Target, the bacterial S23 ribosomal protein: MRASAKGFEDLVVWQKAHQFVLAVYRLSRTFPRSEIYGLSSQFRRAAVSIAANIAEGFKKRSKADKLRFYNIAQGSIEESRYYLILVRDLEYGDVSELNRLIEEVSKLLESYSQVVRNSENKEVRI

Starting antibody Fv: VH: EVQLVQSGAEVKKPGSSVKVSCKASGYTFNDASISWVRQAPGQGLEWMGVILPLIGSAYYAQKFQGRVTITADESTSTAYMELSSLRSEDTAVYYCARSLNFQQVPLVYWGQGTLVTVSS VL: NFMLTQPHSVSESPGKTVTISCTRSSGKIGSSYVQWYQQRPGSAPTTVIYEQEERLSGVPDRFSGSIDSSSNSASLTISGLKTEDEADYYCQSFDYILNSLVFGGGTKLTVL

Modelled complex:
């Protein structure tokens, strides 16, 4: 079979990361105004970085390049987990949905990274 | 070879529930989503929902929200669709369909279909 | 949250070319990929086109897909029409907001 995703928008991991980004924008809109250039900005940047790095890695042809971008996305996942802890502890909002979404993204990204890592060819398309 | 084998035809009374199984083989079950699509006699394809086995999340078409439950059992590589509060208009062939790995579309592998007849 | 509208039926003679349209009701046709499925009577659907224009392996090259932003539609074109092409054809797209597959109503192709 010769079917595969031609654009990152078909990838479940990207779709879930995008949902996370949208939810971060919605939640952070309700943060105190003093956070506009603080936590709101930082959290949005980290969330966008997850989806953006998945999209960029998708178009890379080599395993090594793909995995490098997916690893950057994993780092942004960890950064976002920290911001979710801050949102909770500062009582800025309910983080339960975002905690669930970020865990789903992390699991999906690790699974896709494992398939890329285990591929026999140096060039892969996921 | 990828195969999706569904449970057999069922005849149900209005108000009851039906649970259709879809046993998958020939691939790593967690790598692909499974959608459920039904087709009433003489009608078009209607998407009901999807299960993402890796994360255990299911998503449903708005029309079926509250009546459909889609689950997966990783140990048996089997997906299930349960439709409750059956009505005569739920008479249809129910298909499971597998996406490409790590995607939700296209639906490239289809089960043989399961006829569910709802009659009084 | 959008619908895909297809003509109910189309017909054409063997050897000719037929085009089946798929019009999106809201949002832009190009904002998500379009797939095309073929369903012969009594059988499960099979994929013929994915991502607007890509043929699934084993699909004859006389099947082609396209989109047209001005009419907000996708098209399946079958050239060199054969009697074996007589089937129902469905377009399908994905709603990223609802995480849902959206099917068109289907088109019955008759080869006369």
């Amino acid at each position: 079979m010769r079917a595969s995703a031609k654009g990152f928008e078909d990838l479940v991991v990207w779709q879930k990361a995008h949902q996370f980004v949208l939810a971060v924008y919605r939640l952070s809109r309700t943060f105190p105004r003093s956070e506009i250039y603080g936590l709101s900005s930082q959290f949005r940047r980290a969330a966008v970085s997850i989806a953006a790095n998945i999209a960029e890695g998708f178009k890379k042809r080599s395993k090594a390049d793909k995995l490098r971008f997916y690893n950057i996305a994993q780092g942004s996942i960890e950064e976002s987990r920290y911001y979710l802890i801050l949102v909770r502890d500062l009582e800025y909002g309910d983080v339960s949905e975002l905690n669930r979404l970020i865990e789903e993204v992390s699991k999906l990204l690790e699974s896709y990274s494992q398939v890329v890592r285990n591929s026999e060819n140096k060039e892969v398309r996921i | 070879e990828v195969q999706l084998v569904q449970s057999g035809a069922e005849v149900k009374k209005p108000g009851s529930s039906v649970k259709v199984s879809c046993k998958a083989s020939g691939y790593t079950f967690n790598d692909a989503s499974i959608s459920w699509v039904r087709q009433a006699p003489g009608q078009g394809l209607e998407w009901m929902g999807v299960i993402l086995p890796l994360i255990g999340s299911a998503y449903y078409a708005q029309k079926f929200q509250g009546r459909v439950t889609i689950t997966a059992d990783e140990s048996t590589s089997t997906a299930y669709m349960e439709l409750s509060s059956l009505r005569s208009e739920d008479t249809a062939v129910y298909y499971c369909a597998r996406s490409l790995n790590f995607q939700q579309v296209p639906l490239v592998y289809w089960g043989q279909g399961t006829l569910v007849t709802v009659s009084s | 949250n959008f619908m895909l509208t297809q003509p109910h039926s189309v017909s054409e003679s063997p050897g000719k070319t037929v085009t089946i349209s798929c019009t999106r009701s809201s949002g832009k046709i190009g904002s998500s990929y379009v797939q095309w499925y073929q369903q012969r009577p009594g059988s499960a659907p099979t994929t013929v086109i994915y991502e607007q224009e890509e043929r699934l392996s084993g699909v004859p090259d006389r099947f082609s897909g396209s989109i047209d932003s001005s009419s907000n539609s996708a098209s399946l074109t079958i050239s060199g029409l054969k009697t074996e092409d007589e089937a129902d054809y469905y377009c399908q797209s994905f709603d990223y907001i609802l995480n849902s597959l959206v099917f068109g109503g289907g088109t019955k192709l008759t080869v006369l």

Binder residues are marked HC (heavy chain) or LC (light chain), and unmarked residues belong to the target. Numbering is sequential along each chain. The site combines the target's N-terminal loop, the helix carrying V12, Q15 and K16, and a helical face from E104 to V115. Binding has not been measured; all structures and outcomes here are computed predictions. Each variant is built on and compared with the baseline, the best design so far.

## Variant 1

Problem: HC S33 has no stable target contact, while HC I55 rests against K16, E104, K107 and L108. Comment on whether HC S33V + HC I55F favours or disfavours predicted binding.

Solution: It strongly disfavours predicted binding, and the baseline stays. No reliable pose emerges. The ring may crowd the helix, but the edits cannot be separated.

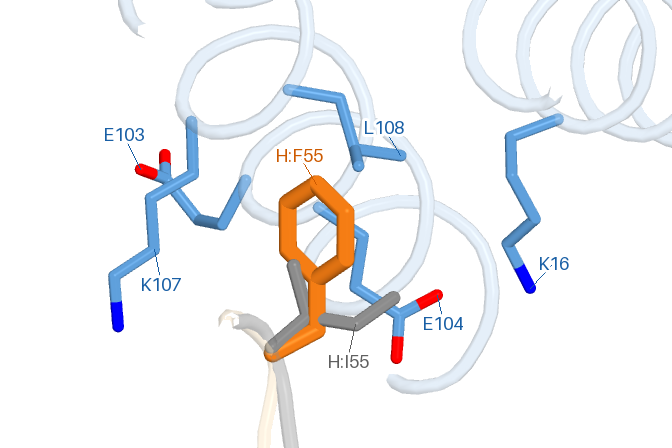
HC I55F overlaid on the baseline pose, with the old side chain gray, the new one orange, and target residues including K16, E104, K107 and L108 blue. Only one of the repeated predictions is pictured each time, with dashes for its possible hydrogen bonds; only those that persist from model to model count as bonds in the text.

## Variant 2

Problem: HC L100 touches M1 and A3, and LC Y96 touches E9. With HC L100F + LC Y96K, would the binder be expected to hold on more firmly?

Solution: No, far less firmly in the prediction, so neither edit is kept. The binder cannot be placed with confidence, leaving no contacts to explain why.

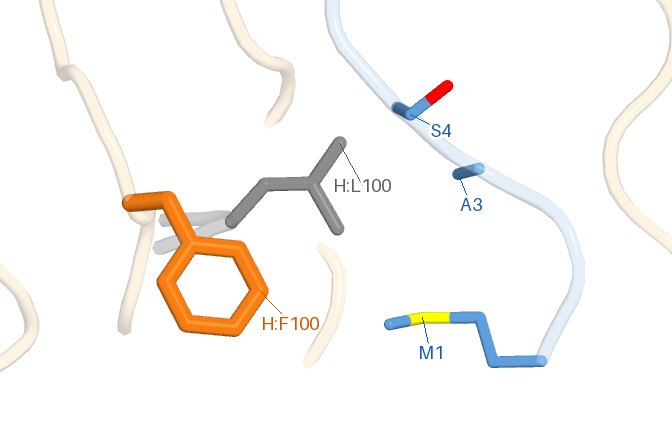
HC L100F overlaid on the baseline pose, with target M1, A3 and S4.

## Variant 3

Problem: HC Q104 touches V12 and hydrogen-bonds to Q15, which LC N99 only grazes. Does HC Q104T + LC N99F improve complementarity at the modelled interface?

Solution: Yes, predicted binding improves, and both edits enter the baseline. HC T104 bonds to and lies against Q15, while LC F99 covers Q15 and K16, plausibly burying their methylene groups. The pose shifts: HC L54 moves from L108 to S111 and Y112, and HC S57 loses its hydrogen bond to E104.

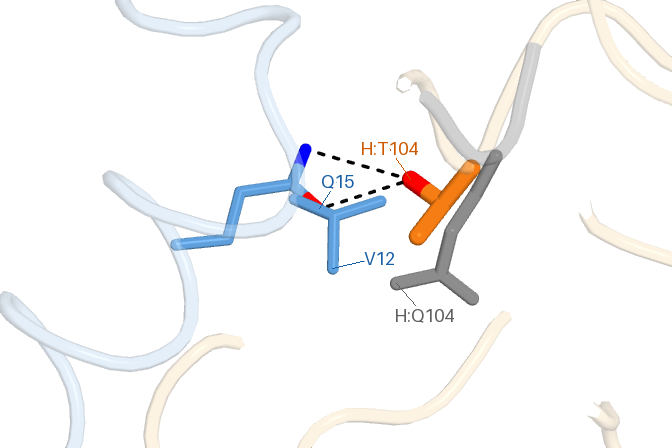
HC Q104T with target V12 and Q15.

## Variant 4

Problem: HC N101 brushes A3 and R125, and HC V108 sits against M1. In brief, what is the expected effect of HC N101P + HC V108I on binding?

Solution: It is expected to diminish binding, so the baseline stands. HC P101 grazes A3 and HC I108 still meets M1. Packing is lost between HC T104 and Q15 and between LC Y50 and R2, suggesting an indirect cost.

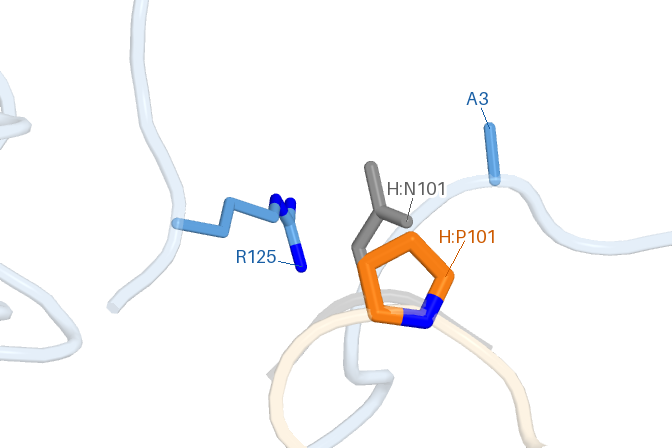
HC N101P with target A3 and R125.

## Variant 5

Problem: LC E54 forms a salt bridge with K6, and LC F99 covers Q15 and K16. Comment on whether LC E54W + LC F99E favours or disfavours predicted binding.

Solution: It heavily disfavours predicted binding and is dropped. There is no dependable pose, but removing both a charge pair and an aromatic contact is a likely cause.

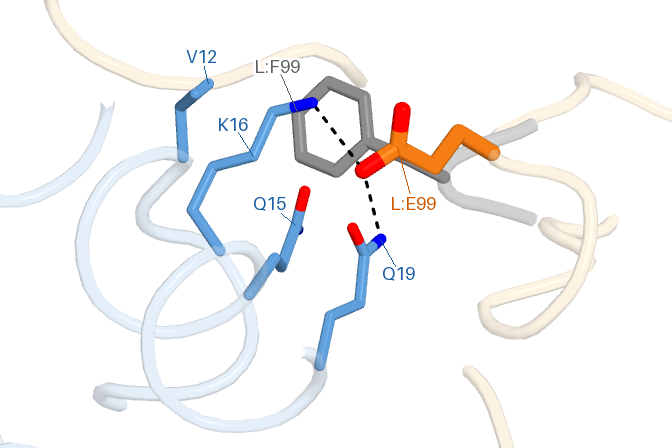
LC F99E with target V12, Q15, K16 and Q19.

## Variant 6

Problem: HC I55 lies against K107 and L108. LC Y33 touches E9 and D10, hydrogen-bonding to E9. Would HC I55P + LC Y33S give a firmer predicted hold?

Solution: Yes, the predicted hold is firmer, and this becomes the baseline. HC P55 fits against K107, L108 and S111, and LC S33 hydrogen-bonds to D10. The pose shifts, restoring the bond from HC S57 to E104 but breaking the one from the HC F102 backbone to Y112. Smaller side chains may let the loops settle better, though neither edit is tested alone.

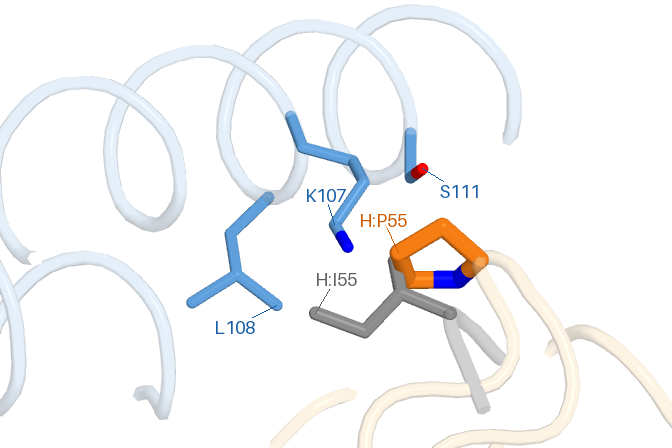
HC I55P with target K107, L108 and S111.

## Variant 7

Problem: HC D31 contacts V115, and LC Q35 just reaches D10. Does HC D31L + LC Q35N improve the modelled fit to the target?

Solution: No, predicted binding is essentially unchanged, as is the baseline. HC L31 still contacts V115, and LC N35 has no stable partner. Leucine should suit valine, but gains and losses elsewhere may cancel: HC F102, for example, trades S111 for I126.

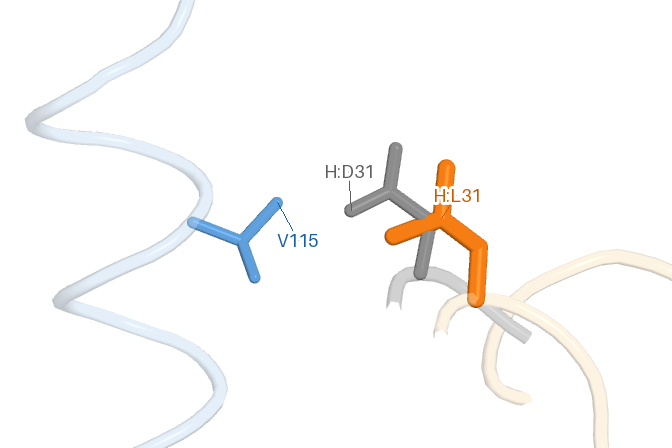
HC D31L with target V115.

## Variant 8

Problem: HC S57 hydrogen-bonds to E104. LC S57 lies against M1 and R2, pairing backbones with R2. What is the expected effect of HC S57K + LC S57W?

Solution: It is expected to diminish binding and is set aside. HC K57 only skims E104 despite their opposite charges, and LC W57 has no lasting contact. Both sites probably suit a small residue that allows close hydrogen bonding.

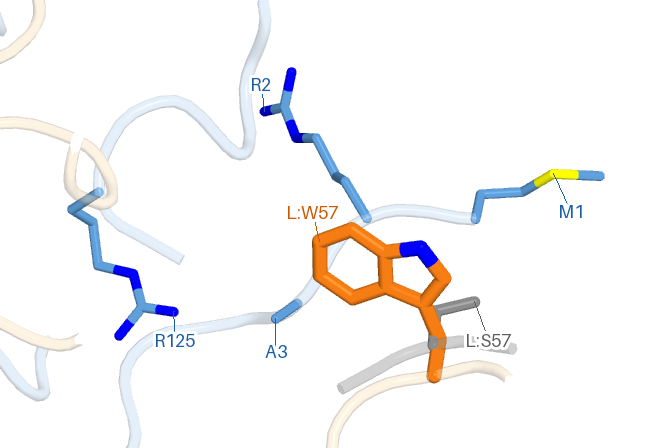
LC S57W with target M1, R2, A3 and R125.

## Variant 9

Problem: Framework residue LC Y50 covers A3 and S4 and hydrogen-bonds to the S4 backbone. LC L56 touches M1 and A3. Comment on whether LC Y50G + LC L56M favours or disfavours predicted binding.

Solution: It disfavours predicted binding, and the baseline holds. Neither new residue stays in contact with the target. Glycine offers no ring or hydroxyl, so the target's N-terminal loop probably loses support, although methionine may share the blame.

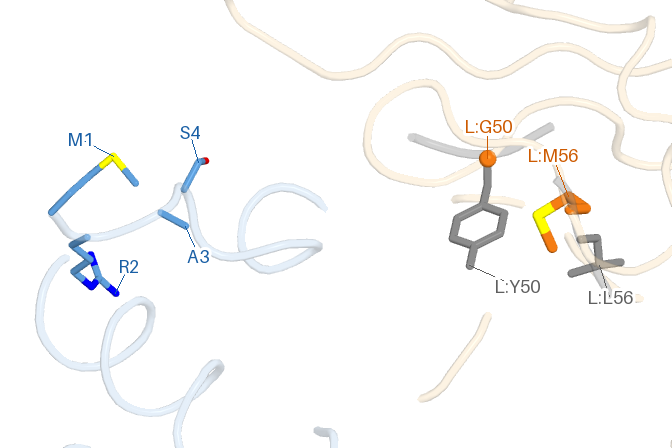
LC Y50G + LC L56M with target M1, R2, A3 and S4.

## Variant 10

Problem: HC L100 touches A3, A5 and I126. HC F102 pairs backbones with V12 and nestles among L108, S111, Y112 and V115. Would HC L100Y + HC F102P make the modelled binder hold on more firmly?

Solution: No, the predicted hold is much weaker, and both edits are discarded. No trustworthy pose results. Proline lacks both an aromatic ring and a backbone NH, and tyrosine may be too bulky here, so either could disrupt CDR-H3.

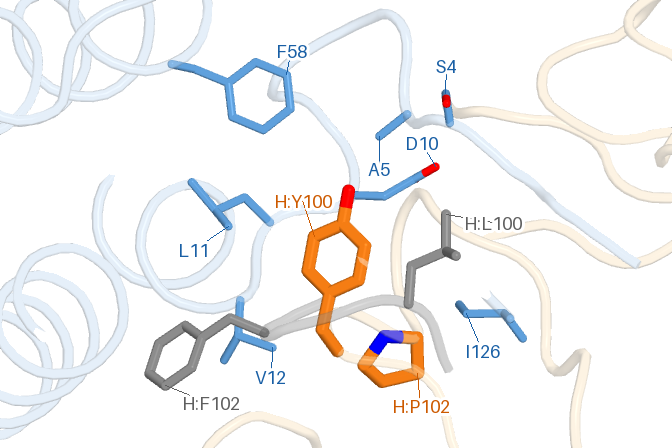
HC L100Y + HC F102P overlaid on the baseline pose, with target residues including A5, V12 and I126.

## Variant 11

Problem: HC Y59 lies against K16 and E104 and hydrogen-bonds to E104. HC N101 now grazes L11 and V124. Does HC Y59F + HC N101P improve modelled complementarity?

Solution: Yes, predicted binding improves, and both edits join the baseline. HC F59 gives up the hydrogen bond but keeps both neighbours and adds nonpolar L108. HC P101 has no stable contact, though it may stiffen CDR-H3, where HC F102 gains I126. The same proline appears in the poorer variant 4, so its partner edit or the surrounding design seems to matter.

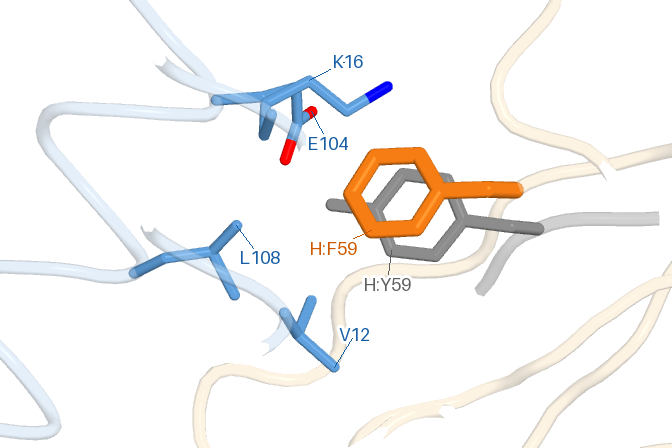
HC Y59F with target V12, K16, E104 and L108.

## Variant 12

Problem: HC L54 touches S111, and HC P55 meets K107, L108 and S111. Briefly, how is HC L54I + HC P55F expected to affect binding?

Solution: It is expected to diminish binding, so the baseline remains. HC I54 only brushes S111 and V115, HC F55 keeps K107 and L108 but loses S111, and HC S57 no longer bonds to E104. The altered shapes may push CDR-H2 off the helix.

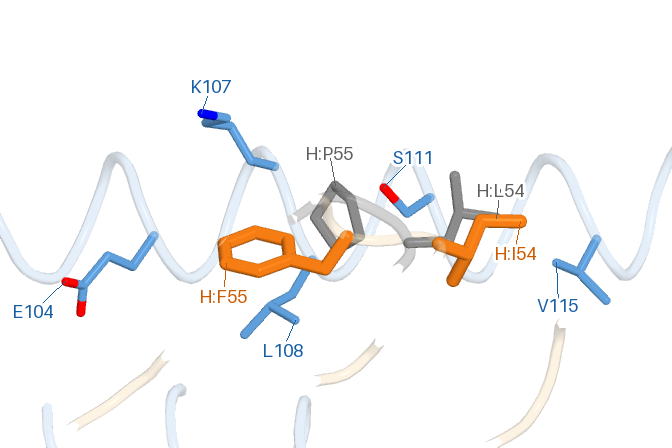
HC L54I + HC P55F with target E104, K107, L108, S111 and V115.

## Variant 13

Problem: HC P55 rests on K107, L108 and S111, and HC F59 on K16, E104 and L108. Comment on whether HC P55Y + HC F59N favours or disfavours predicted binding.

Solution: It sharply disfavours predicted binding and is not kept. HC Y55 touches only E104, and HC N59 hydrogen-bonds to K16. Both lose L108, and several LC contacts with the target's N-terminus vanish. The new bond apparently cannot replace that packing.

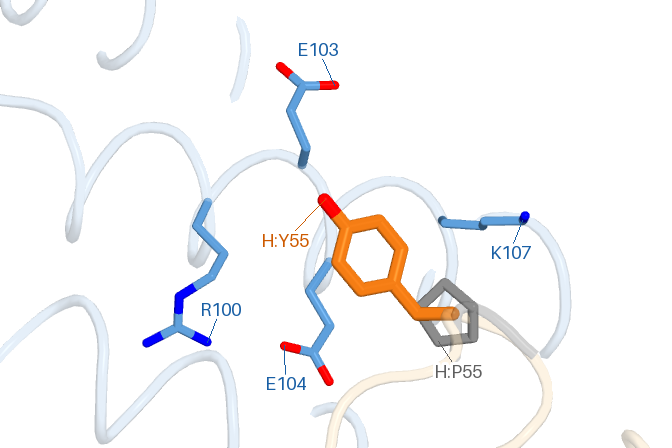
HC P55Y with target R100, E103, E104 and K107, the baseline binder overlaid on the variant's pose.

## Variant 14

Problem: HC S33 grazes V12. LC E51 touches A5 and K6 and bonds to the K6 backbone, but sits near the like-charged D10. Would HC S33G + LC E51Q tighten the predicted hold?

Solution: No, the predicted hold is far looser, and the baseline stays. HC G33 has no stable contact. LC Q51 still touches K6 and now bonds to D10, but loses A5 and the backbone bond. HC T104 also loses its hydrogen bonds to D10 and Q15. These losses probably outweigh any relief of repulsion.

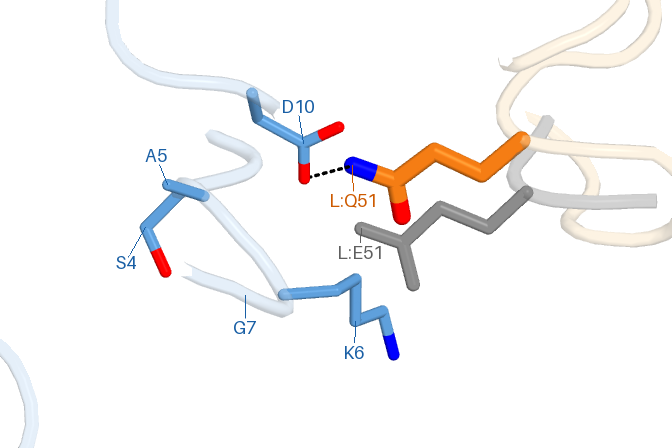
LC E51Q with target S4, A5, K6, G7 and D10.

## What this target wants

The best design is variant 11, predicted to bind far better than the start. It carries HC I55P + HC Y59F + HC N101P + HC Q104T + LC Y33S + LC N99F.

Final sequence: VH: EVQLVQSGAEVKKPGSSVKVSCKASGYTFNDASISWVRQAPGQGLEWMGVILPLPGSAFYAQKFQGRVTITADESTSTAYMELSSLRSEDTAVYYCARSLPFQTVPLVYWGQGTLVTVSS VL: NFMLTQPHSVSESPGKTVTISCTRSSGKIGSSSVQWYQQRPGSAPTTVIYEQEERLSGVPDRFSGSIDSSSNSASLTISGLKTEDEADYYCQSFDYILFSLVFGGGTKLTVL

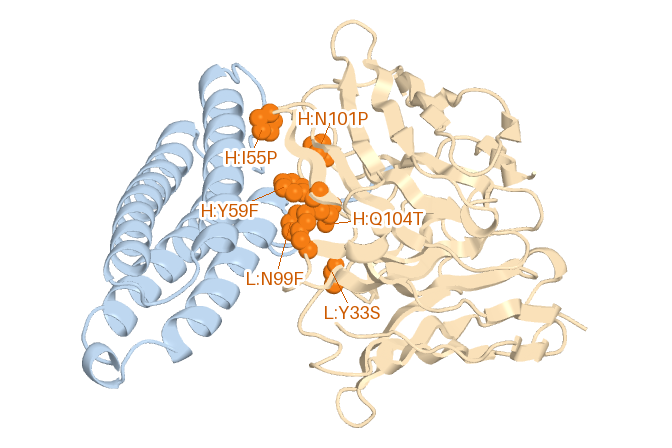
The whole final complex, with the target pale blue, the binder pale orange, and side chains that differ from the start as orange spheres.

Along the helix from E104 to V115, the predictions favour close nonpolar packing: compact proline at HC 55, leucine at HC 54, and phenylalanine at HC 59 and HC 102, with the small HC S57 bonding to E104. HC F102 also pairs backbones with V12. Around D10, Q15 and K16, they favour short hydrogen-bonding residues at HC 104 and LC 33, with aromatic rings at LC 96 and LC 99. The target's N-terminal loop is held by HC L100, LC Y50, LC L56 and LC S57, while the acidic LC E51 and LC E54 engage K6.

The predictions argue against aromatic bulk at HC 55 or HC 100, large residues at position 57 of either binder chain, and stripping away the contacting aromatic rings or the acids beside K6. Because every edit comes paired with another, these preferences for single positions remain inferences.